The target was the HTH-type transcriptional regulator ImmR from Ruminiclostridium.

Target sequence: MNIGENLKYLRIQRNMTQKEIAKILGVATNTYTQYETNYRQPDIGTLVKLADYYMISLDILVGRMKFTA

Starting nanobody, numbered sequentially along its chain: QVQLQESGGGLVQAGGSLTLSCAVSGLTGRNIIYGWFRQAPGKEREFVAAILLVLGFTYYTDSVKGRFTISRDNAKNTVFLQMNSLKPEDTAVYYCAALTSPYFTELSSESNYDYWGQGTQVTVSS

Predicted complex (target, then binder):
């Protein structure tokens, strides 16, 4: 699952910089930038931190939805 | 207590436009999908559109793509359905619904939605 767009959307909705989110996660700013561009996938622990920070489920965070038109 | 209240229905000529609103109260979570369903006389209720509250992703049944737009306000208390280029076959009672436990759940299945509004009538004349 490529979640970089979801992460960028959530961050911008809060008017936050990549550096600010990276600090919350305890990662380098460049590492967080790589999450937003899908060059690097966050590990499970980082996903949990993000889901907790944004107060949403992991399924919502990663876009795990089922839709048949 | 959760309450969904639709408004904005009415009579409109084919080719016209209407905006439906769904006022939501008593629902405080962020893991929510809002949906619009419709039921024409003598037919089963069918999926129209859904929006994932937190990420704003939208989903539409094929017959309304390009004509209908689901959205929500910045306060996230109200869900909208903008209906353009209306056709007589869009005539139905339109229902707002909320899905509050979205674990790999089929968004087009009415049985997965936990809360429902009372419905608002939309009538499209030729």
């Amino acid at each position: 699952m490529n979640i970089g767009e979801n992460l960028k959307y959530l961050r911008i909705q809060r008017n936050m910089t990549q550096k600010e989110i990276a600090k919350i996660l305890g990662v380098a700013t460049n590492t967080y930038t790589q999450y937003e561009t899908n060059y690097r996938q966050p590990d499970i622990g980082t996903l949990v931190k993000l889901a907790d920070y944004y107060m949403i489920s992991l399924d919502i965070l990663v876009g795990r939805m089922k839709f048949t038109a | 207590q959760v309450q969904l209240q639709e408004s904005g229905g009415g009579l409109v000529q084919a080719g016209g436009s209407l905006t439906l609103s769904c006022a939501v109260s008593g629902l405080t979570g962020r893991n929510i999908i809002y949906g619009w369903f419709r039921q024409a006389p003598g037919k089963e209720r069918e999926f129209v559109a859904a929006i994932l509250l937190v990420l704003g992703f939208t989903y539409y049944t094929d017959s309304v793509k390009g004509r209908f737009t689901i959205s929500r306000d910045n306060a996230k208390n109200t869900v909208f359905l903008q209906m353009n280029s209306l056709k007589p076959e869009d005539t139905a009672v339109y229902y707002c619904a909320a899905l509050t436990s979205p674990y790999f759940t089929e968004l087009s299945s009415e049985s997965n939605y936990d809360y429902w509004g009372q419905g608002t009538q939309v009538t499209v004349s030729s």

All structures and binding outcomes described here were computed predictions, not assay measurements.

## Step 1: p.Asn31Trp/p.Val54Met/p.Phe57Tyr

Binding after p.Asn31Trp/p.Val54Met/p.Phe57Tyr was predicted to be much weaker than for the starting design, which remained the template. Binder Asn31 and Val54 had both rested against target Ile56, with Asn31 also hydrogen bonding to the target's Ser57 backbone, while binder Phe57 had met target Asn6. The variant could not be placed reliably. Two larger side chains may have crowded Ile56, but no single mutation could be blamed.

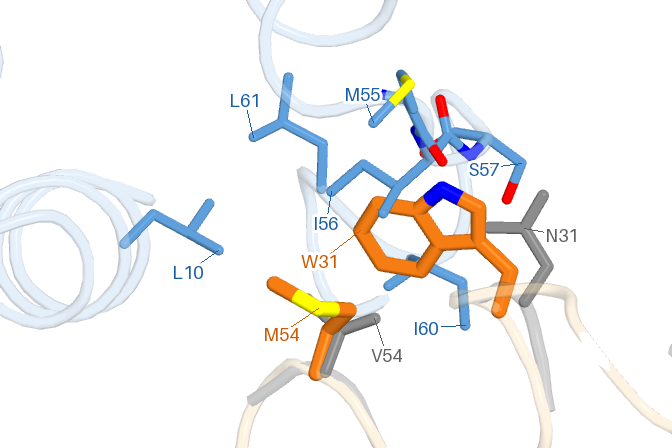
The p.Asn31Trp/p.Val54Met sites overlaid on the template's pose, with old side chains gray, new ones orange and target residues, including Ile56, Ser57 and Ile60, blue. Here and below, any dashes link polar atoms that lie close in one sampled model; the description keeps to bonds found in a majority of the models.

## Step 2: p.Leu55Asp/p.Leu107Phe

The modelled interface after p.Leu55Asp/p.Leu107Phe was plausibly far less stable. Binder Leu55 in CDR2 had covered target Asn6, Leu10 and Ile60, and binder Leu107 in CDR3 had lain against target Met65 and Phe67. No dependable complex emerged. Burying a carboxylate against hydrocarbon is costly, making Asp55 a reasonable suspect, although the bulkier Phe107 could have contributed.

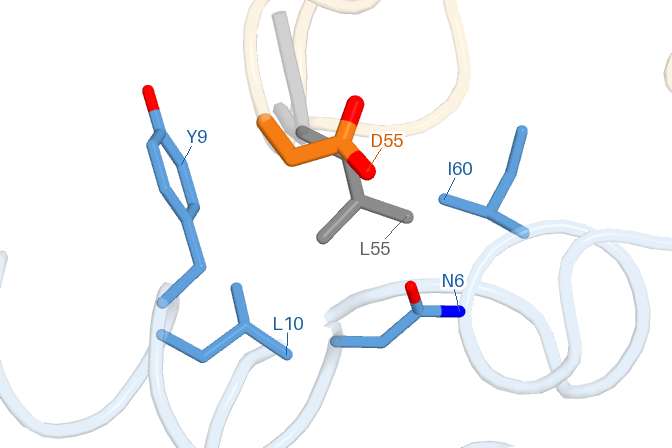
The p.Leu55Asp site overlaid on the template's pose, with target Asn6, Tyr9, Leu10 and Ile60.

## Step 3: p.Asn31Asp/p.Phe57Tyr/p.Phe104Trp

Swapping in p.Asn31Asp/p.Phe57Tyr/p.Phe104Trp gave a stronger predicted binder, which became the template. In CDR1, Asp31 kept the hydrogen bond to the target's Ser57 backbone, added one to its hydroxyl and reached target Ile60. In CDR2, Tyr57 formed a hydrogen bond with target Asn6, which a phenylalanine ring could not offer. In CDR3, Trp104 lay along target Arg64 and Lys66 as its predecessor had. Adding polar bonds while preserving packing probably helped, though the individual contributions were unresolved.

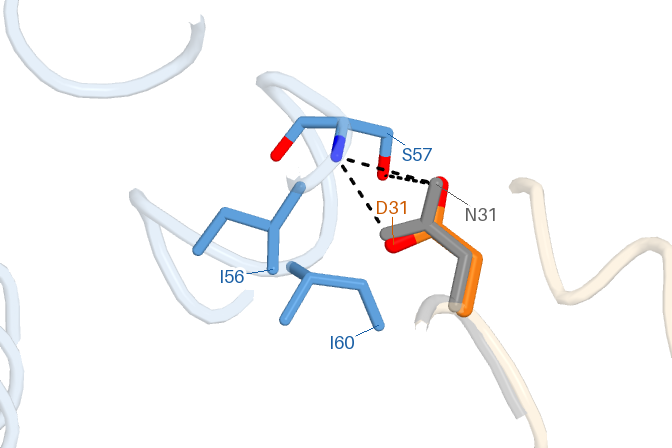
The p.Asn31Asp site with target Ile56, Ser57 and Ile60.

## Step 4: p.Tyr59Arg

Binding after p.Tyr59Arg was predicted to be weaker. The new CDR2 arginine still touched target Phe67, but binder Phe47 and Glu106 lost that ring, and Glu106 lost its bond to the target's Thr68 backbone. New contacts from binder Ile33 and Leu52 to Phe67 apparently did not compensate, suggesting that the ring was better seated beside tyrosine than beside a flexible cation.

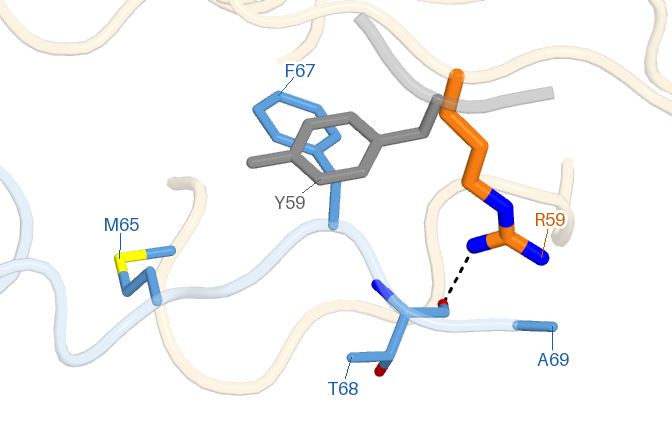
The p.Tyr59Arg site with target Met65, Phe67, Thr68 and Ala69.

## Step 5: p.Thr105Val/p.Glu106Asp

The computed interface after p.Thr105Val/p.Glu106Asp was plausibly more stable, and both CDR3 mutations entered the template. Binder residue 105 only grazed target Lys66 in either form. Asp106 retained the hydrogen bonds to target Thr68 but leaned on Lys66 in place of Phe67, while binder Ser108 gained a bond to Thr68 and contact with target Ala69. The shorter acid may have fitted this tail more closely, although neither mutation was tested alone.

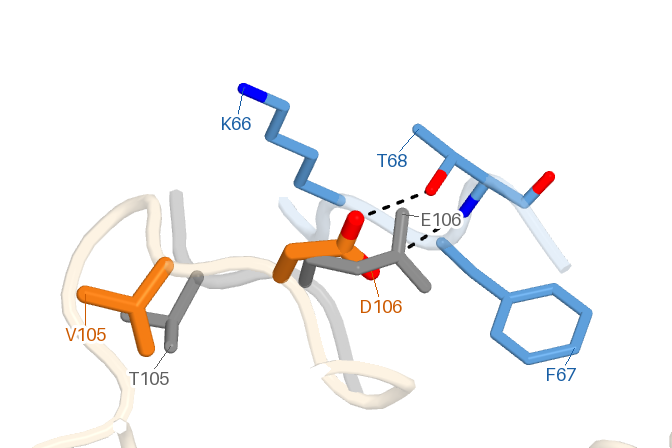
The p.Thr105Val/p.Glu106Asp sites with target Lys66, Phe67 and Thr68.

## Step 6: p.Gly29Ser/p.Asp31Asn/p.Trp104Asp

With p.Gly29Ser/p.Asp31Asn/p.Trp104Asp swapped in, the nanobody ended up a much weaker predicted binder. Binder residue 29 made no lasting contact in either form, and Asn31 kept the contacts of the aspartate. Asp104 gained a salt bridge to target Lys66 and a backbone hydrogen bond to target Arg64, but gave up the tryptophan's packing against Met65 and Lys66. The lost aromatic surface, or the lost charge at binder position 31, may have outweighed the new bonds.

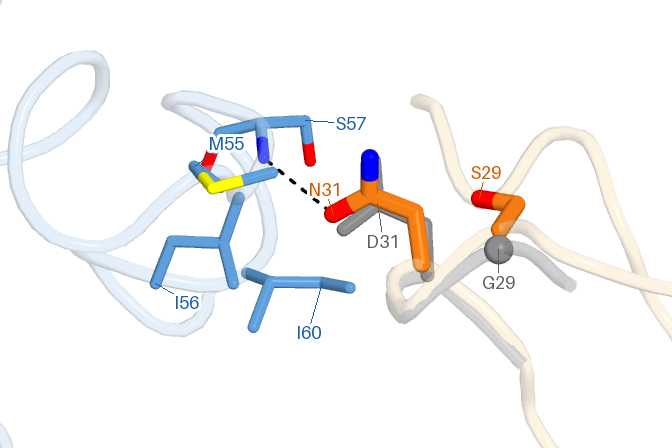
The p.Gly29Ser/p.Asp31Asn sites with target Met55, Ile56, Ser57 and Ile60.

## Step 7: p.Asp106Asn/p.Leu107Tyr

Binding after p.Asp106Asn/p.Leu107Tyr was computed to be far weaker. Binder Asp106 had held target Lys66 and Thr68, while Leu107 had touched target Met65 and paired with the Lys66 backbone. The variant's placement was too uncertain to interpret. Neutralizing the acid, enlarging its neighbor or both could have disturbed the grip on the target's tail.

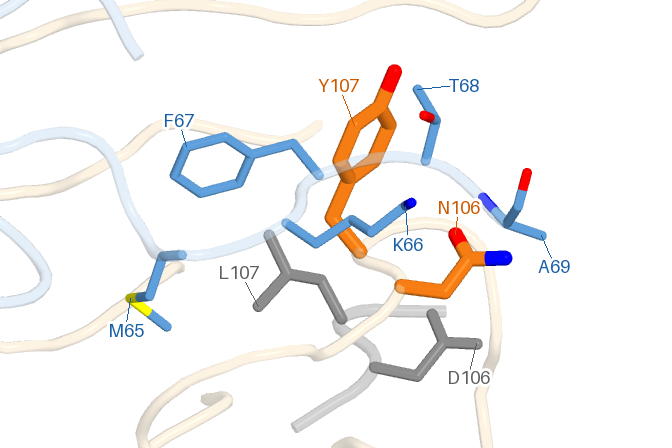
The p.Asp106Asn/p.Leu107Tyr sites with target Met65 through Ala69.

## Step 8: p.Ile33Val

The predicted interface after p.Ile33Val was plausibly more stable, and the valine was carried into the template. Shortening this CDR1 side chain by one carbon nearly withdrew it from target Met65, which binder Leu52 now contacted. The smaller residue may have let its neighbors settle around the methionine, but the contacts offered only a partial explanation, since binder Ser108 also lost its bond to target Thr68.

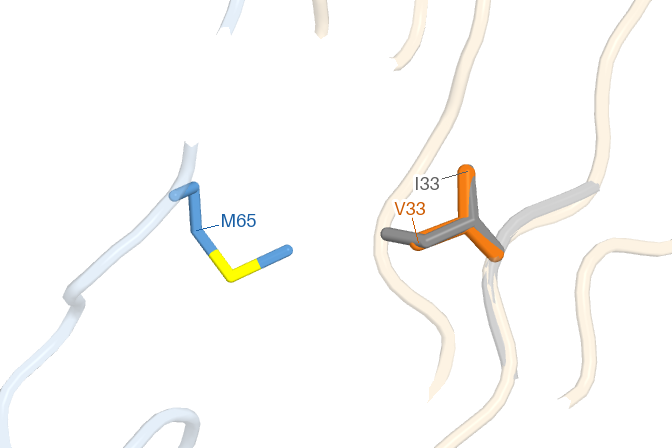
The p.Ile33Val site with target Met65.

## Step 9: p.Arg30Gly/p.Tyr103Gly/p.Trp104Tyr

Introducing p.Arg30Gly/p.Tyr103Gly/p.Trp104Tyr left a much weaker binder in the prediction. Binder Arg30 had bonded to the target's Tyr54 backbone and touched Met55, and glycine did neither. Gly103 likewise lost the tyrosine's contact with target Ser57, whereas Tyr104 kept all the tryptophan's partners. The glycines were therefore the likelier cause, as they removed side chains and could loosen both loops.

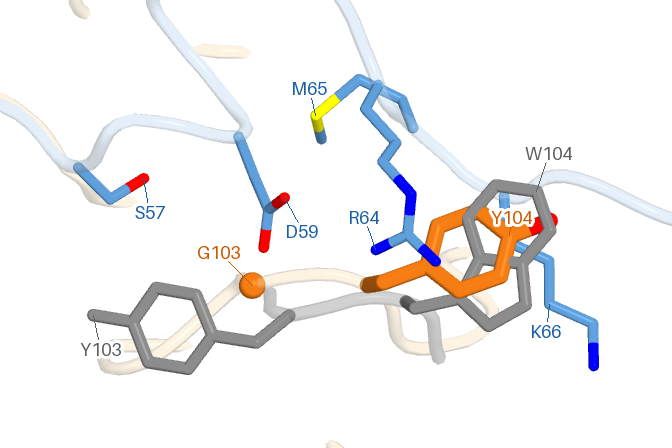
The p.Tyr103Gly/p.Trp104Tyr sites with target Ser57, Asp59 and Arg64 through Lys66.

## Step 10: p.Asp31Asn

Binding after p.Asp31Asn was expected to be weaker. This reversion isolated one mutation from step 3 and supported the aspartate. Binder Asn31 still met target Ile56 and bonded to the Ser57 backbone, and even added contact with Ile60, but lost the bond to the serine hydroxyl. A charged hydrogen bond acceptor seemed to suit this site better than an amide of similar size.

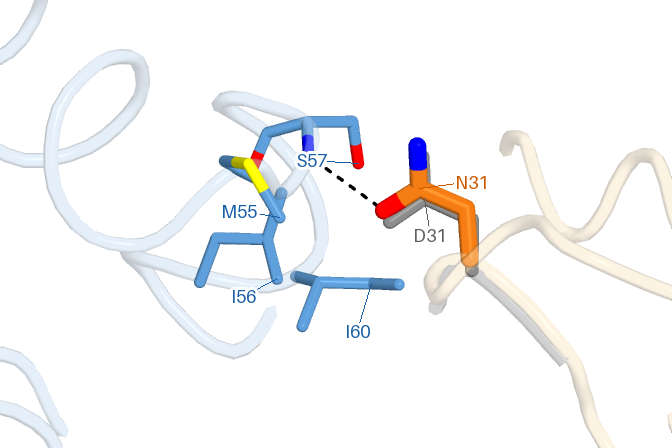
The p.Asp31Asn site with target Met55, Ile56, Ser57 and Ile60.

## Step 11: p.Tyr59Leu/p.Asp106Pro/p.Ser108Thr

After p.Tyr59Leu/p.Asp106Pro/p.Ser108Thr, the modelled interface was plausibly much less stable. All three binder positions had engaged the target's tail: Tyr59 at Phe67, Asp106 at Lys66 and Thr68, and Ser108 at Phe67 and Ala69. No trustworthy arrangement was found for the variant. Proline, which constrains the backbone and lacks a polar side chain, was a likely but unproven cause.

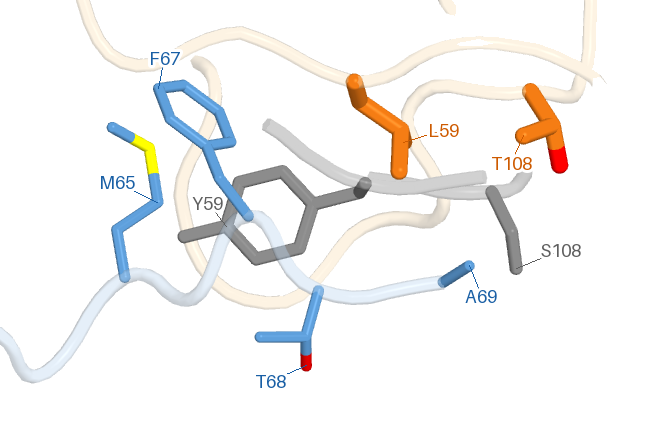
The p.Tyr59Leu/p.Ser108Thr sites with target Met65, Phe67, Thr68 and Ala69.

## Step 12: p.Arg30Leu/p.Tyr59Trp/p.Val105Tyr

Swapping in p.Arg30Leu/p.Tyr59Trp/p.Val105Tyr produced a far weaker predicted binder. Binder Leu30 removed a positive charge near target Arg14 and touched Ile56, but forfeited the bond to the target's Tyr54 backbone. Trp59 reached target Met65 as well as Phe67, while binder Leu52 lost Met65. Tyr105 remained peripheral. The missing bond or crowding by tryptophan may have outweighed any relief of charge repulsion.

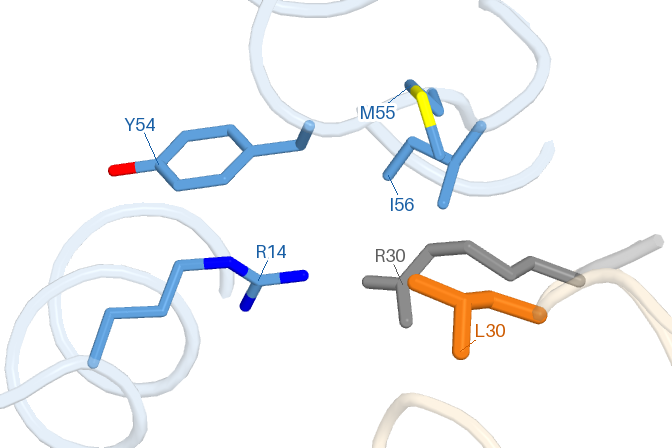
The p.Arg30Leu site with target Arg14, Tyr54, Met55 and Ile56.

## Step 13: p.Tyr59Trp/p.Val105Gln/p.Asp106Lys

Binding after p.Tyr59Trp/p.Val105Gln/p.Asp106Lys was predicted to be much weaker, and the nanobody moved on the target. Binder Lys106 lost the aspartate's hydrogen bonds to target Thr68. Gln105 made backbone bonds to target Lys66 and Thr68, and Trp59 stayed on target Phe67, but binder Asp31, Phe47 and Leu52 each lost packing. Reversing the charge beside Lys66 may have driven the rearrangement.

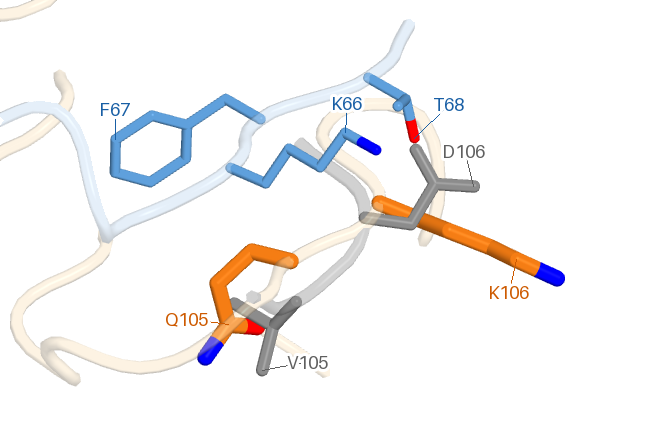
The p.Val105Gln/p.Asp106Lys sites with target Lys66, Phe67 and Thr68, the template overlaid on the new pose.

## Step 14: p.Asp106Thr

The computed interface after p.Asp106Thr was plausibly far less stable. Threonine still touched target Thr68 but no longer hydrogen bonded to it or contacted Lys66. Nearby, binder Trp104 lost target Met65 and binder Ser108 lost target Phe67. This single mutation suggested that the acid helped organize CDR3 against the tail in a way that a neutral, branched residue could not.

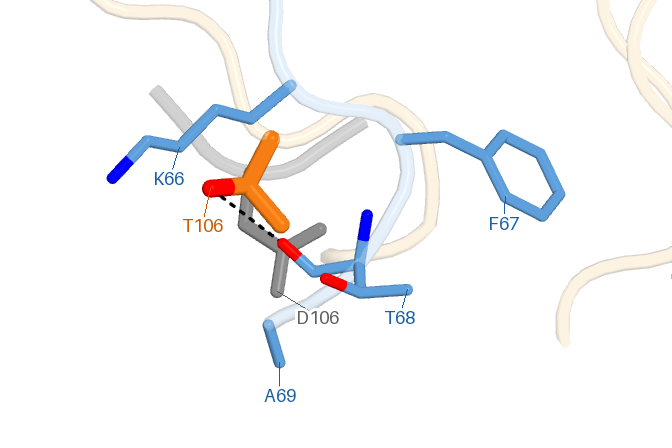
The p.Asp106Thr site with target Lys66 through Ala69.

## Step 15: p.Trp104Phe

With p.Trp104Phe swapped in, the nanobody was predicted to bind much like the template, which kept its tryptophan. Phenylalanine covered the same target residues, Arg64, Met65 and Lys66, so the larger ring had probably added little in step 3. Binder Asp31 lost its bond to the target's Ser57 hydroxyl without evident cost, implying that this bond alone did not explain step 10.

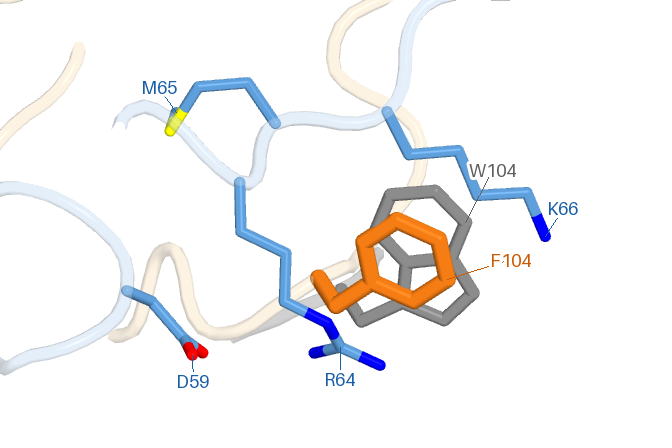
The p.Trp104Phe site with target Asp59, Arg64, Met65 and Lys66.

## Step 16: p.Leu55Lys/p.Tyr57Arg/p.Tyr103His

Binding after p.Leu55Lys/p.Tyr57Arg/p.Tyr103His was computed to be far weaker, and no convincing bound structure resulted. Binder Leu55 had covered target Leu10 and Ile60, Tyr57 had bonded to target Asn6, and Tyr103 had rested on target Ser57. As in step 2, a charge on the hydrophobic patch may have been costly, but the accompanying mutations again prevented a firm assignment.

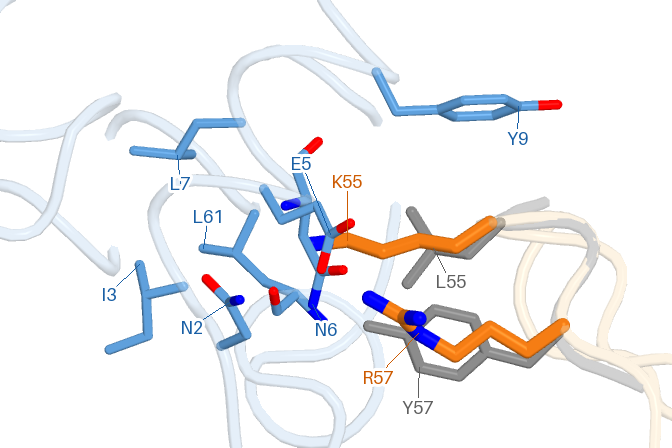
The p.Leu55Lys/p.Tyr57Arg sites overlaid on the template's pose, with target residues including Glu5, Asn6 and Tyr9.

## Step 17: p.Val54Ile/p.Leu55Ile/p.Tyr103Gly

The predicted interface after p.Val54Ile/p.Leu55Ile/p.Tyr103Gly was plausibly much less stable. Binder Ile54 stayed on target Ile56, and Ile55 kept target Leu10 and Ile60 but lost Asn6. Gly103 again surrendered contact with target Ser57. Its recurrence from step 9 pointed toward the glycine, although altered branching at binder position 55 could also have mattered.

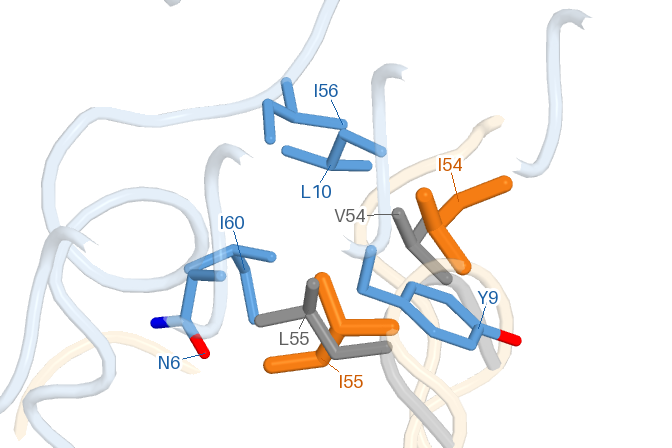
The p.Val54Ile/p.Leu55Ile sites with target Asn6, Leu10, Ile56 and Ile60.

## Step 18: p.Asp31Glu/p.Asp106Ser

Introducing p.Asp31Glu/p.Asp106Ser gave a much weaker binder in the model. Binder Glu31 preserved the hydrogen bonds to target Ser57, and Ser106 preserved those to target Thr68. However, Ser106 left target Lys66, and binder Leu107 lost its backbone pairing with that lysine. Bonding to Thr68 thus appeared insufficient without the acid, though a cost from the longer Glu31 was not excluded.

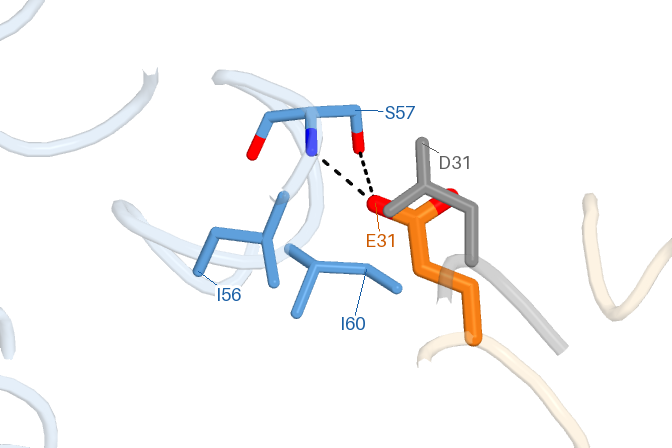
The p.Asp31Glu site with target Ile56, Ser57 and Ile60.

## Step 19: p.Leu99Ile

Binding after p.Leu99Ile was predicted to be far weaker. Neither side chain at this CDR3 position made sustained contact with the target, and the only changes elsewhere were added packing, so the contacts did not explain the result. Branching nearer the backbone may have altered the loop's support.

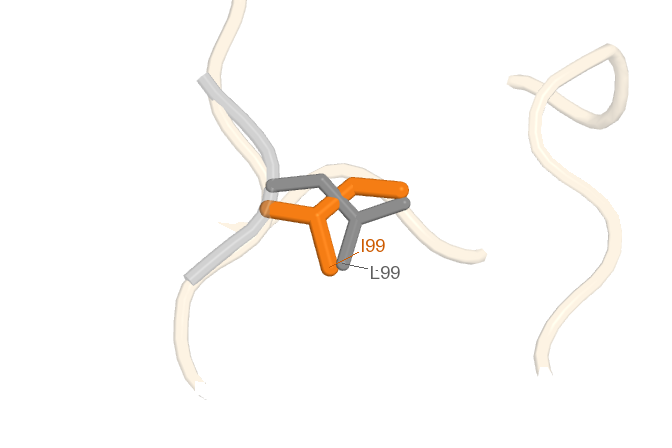
The p.Leu99Ile site, with no target residue near enough to draw.

## The resulting design

The best design was the template from step 8, predicted to bind far better than the starting nanobody. It carried p.Asn31Asp/p.Ile33Val/p.Phe57Tyr/p.Phe104Trp/p.Thr105Val/p.Glu106Asp.

Final sequence: QVQLQESGGGLVQAGGSLTLSCAVSGLTGRDIVYGWFRQAPGKEREFVAAILLVLGYTYYTDSVKGRFTISRDNAKNTVFLQMNSLKPEDTAVYYCAALTSPYWVDLSSESNYDYWGQGTQVTVSS

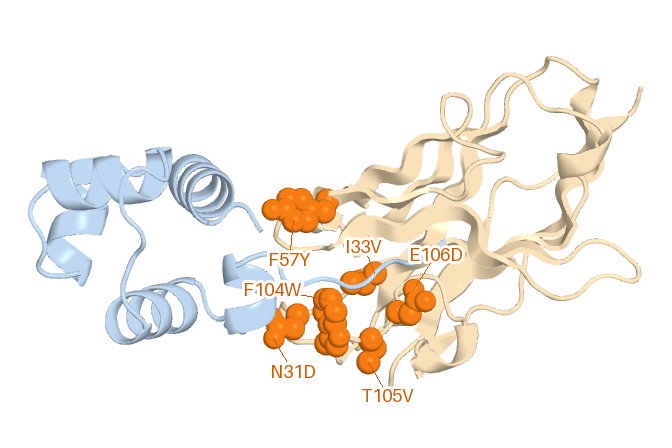
The whole final complex, with the target pale blue, the binder pale orange and side chains that differ from the start as orange spheres.

Along the target's tail, from Arg64 to Ala69, the predictions favored a short acid at binder position 106, beside target Lys66 and Thr68. Every variant that replaced this aspartate fared far worse, although only threonine was tested alone. Binder position 104 accepted tryptophan or phenylalanine about equally, and Leu107 supplied backbone pairing. Binder Phe47, Tyr59 and Ser108 surrounded target Phe67, with tyrosine preferred to arginine at 59. Near target Met65, valine was preferred to isoleucine at binder position 33.

Across the rest of the site, the predictions favored binder Asp31 against target Ser57, and aliphatic residues at binder positions 52, 54 and 55 over target Leu10, Ile56 and Ile60. Binder Arg30 and Tyr57 added hydrogen bonds, and Tyr103 added packing. Of these, only Asp31 was supported by a single mutation.

The predictions argued against isoleucine at binder position 99 and, less conclusively because other mutations accompanied them, against charge at 55, glycine at 30 or 103, tryptophan at 31 or 59, and aromatic rings at 107. Overall, they favored modest adjustments that preserved the existing packing, and a new salt bridge or extra contact did not by itself signal stronger predicted binding.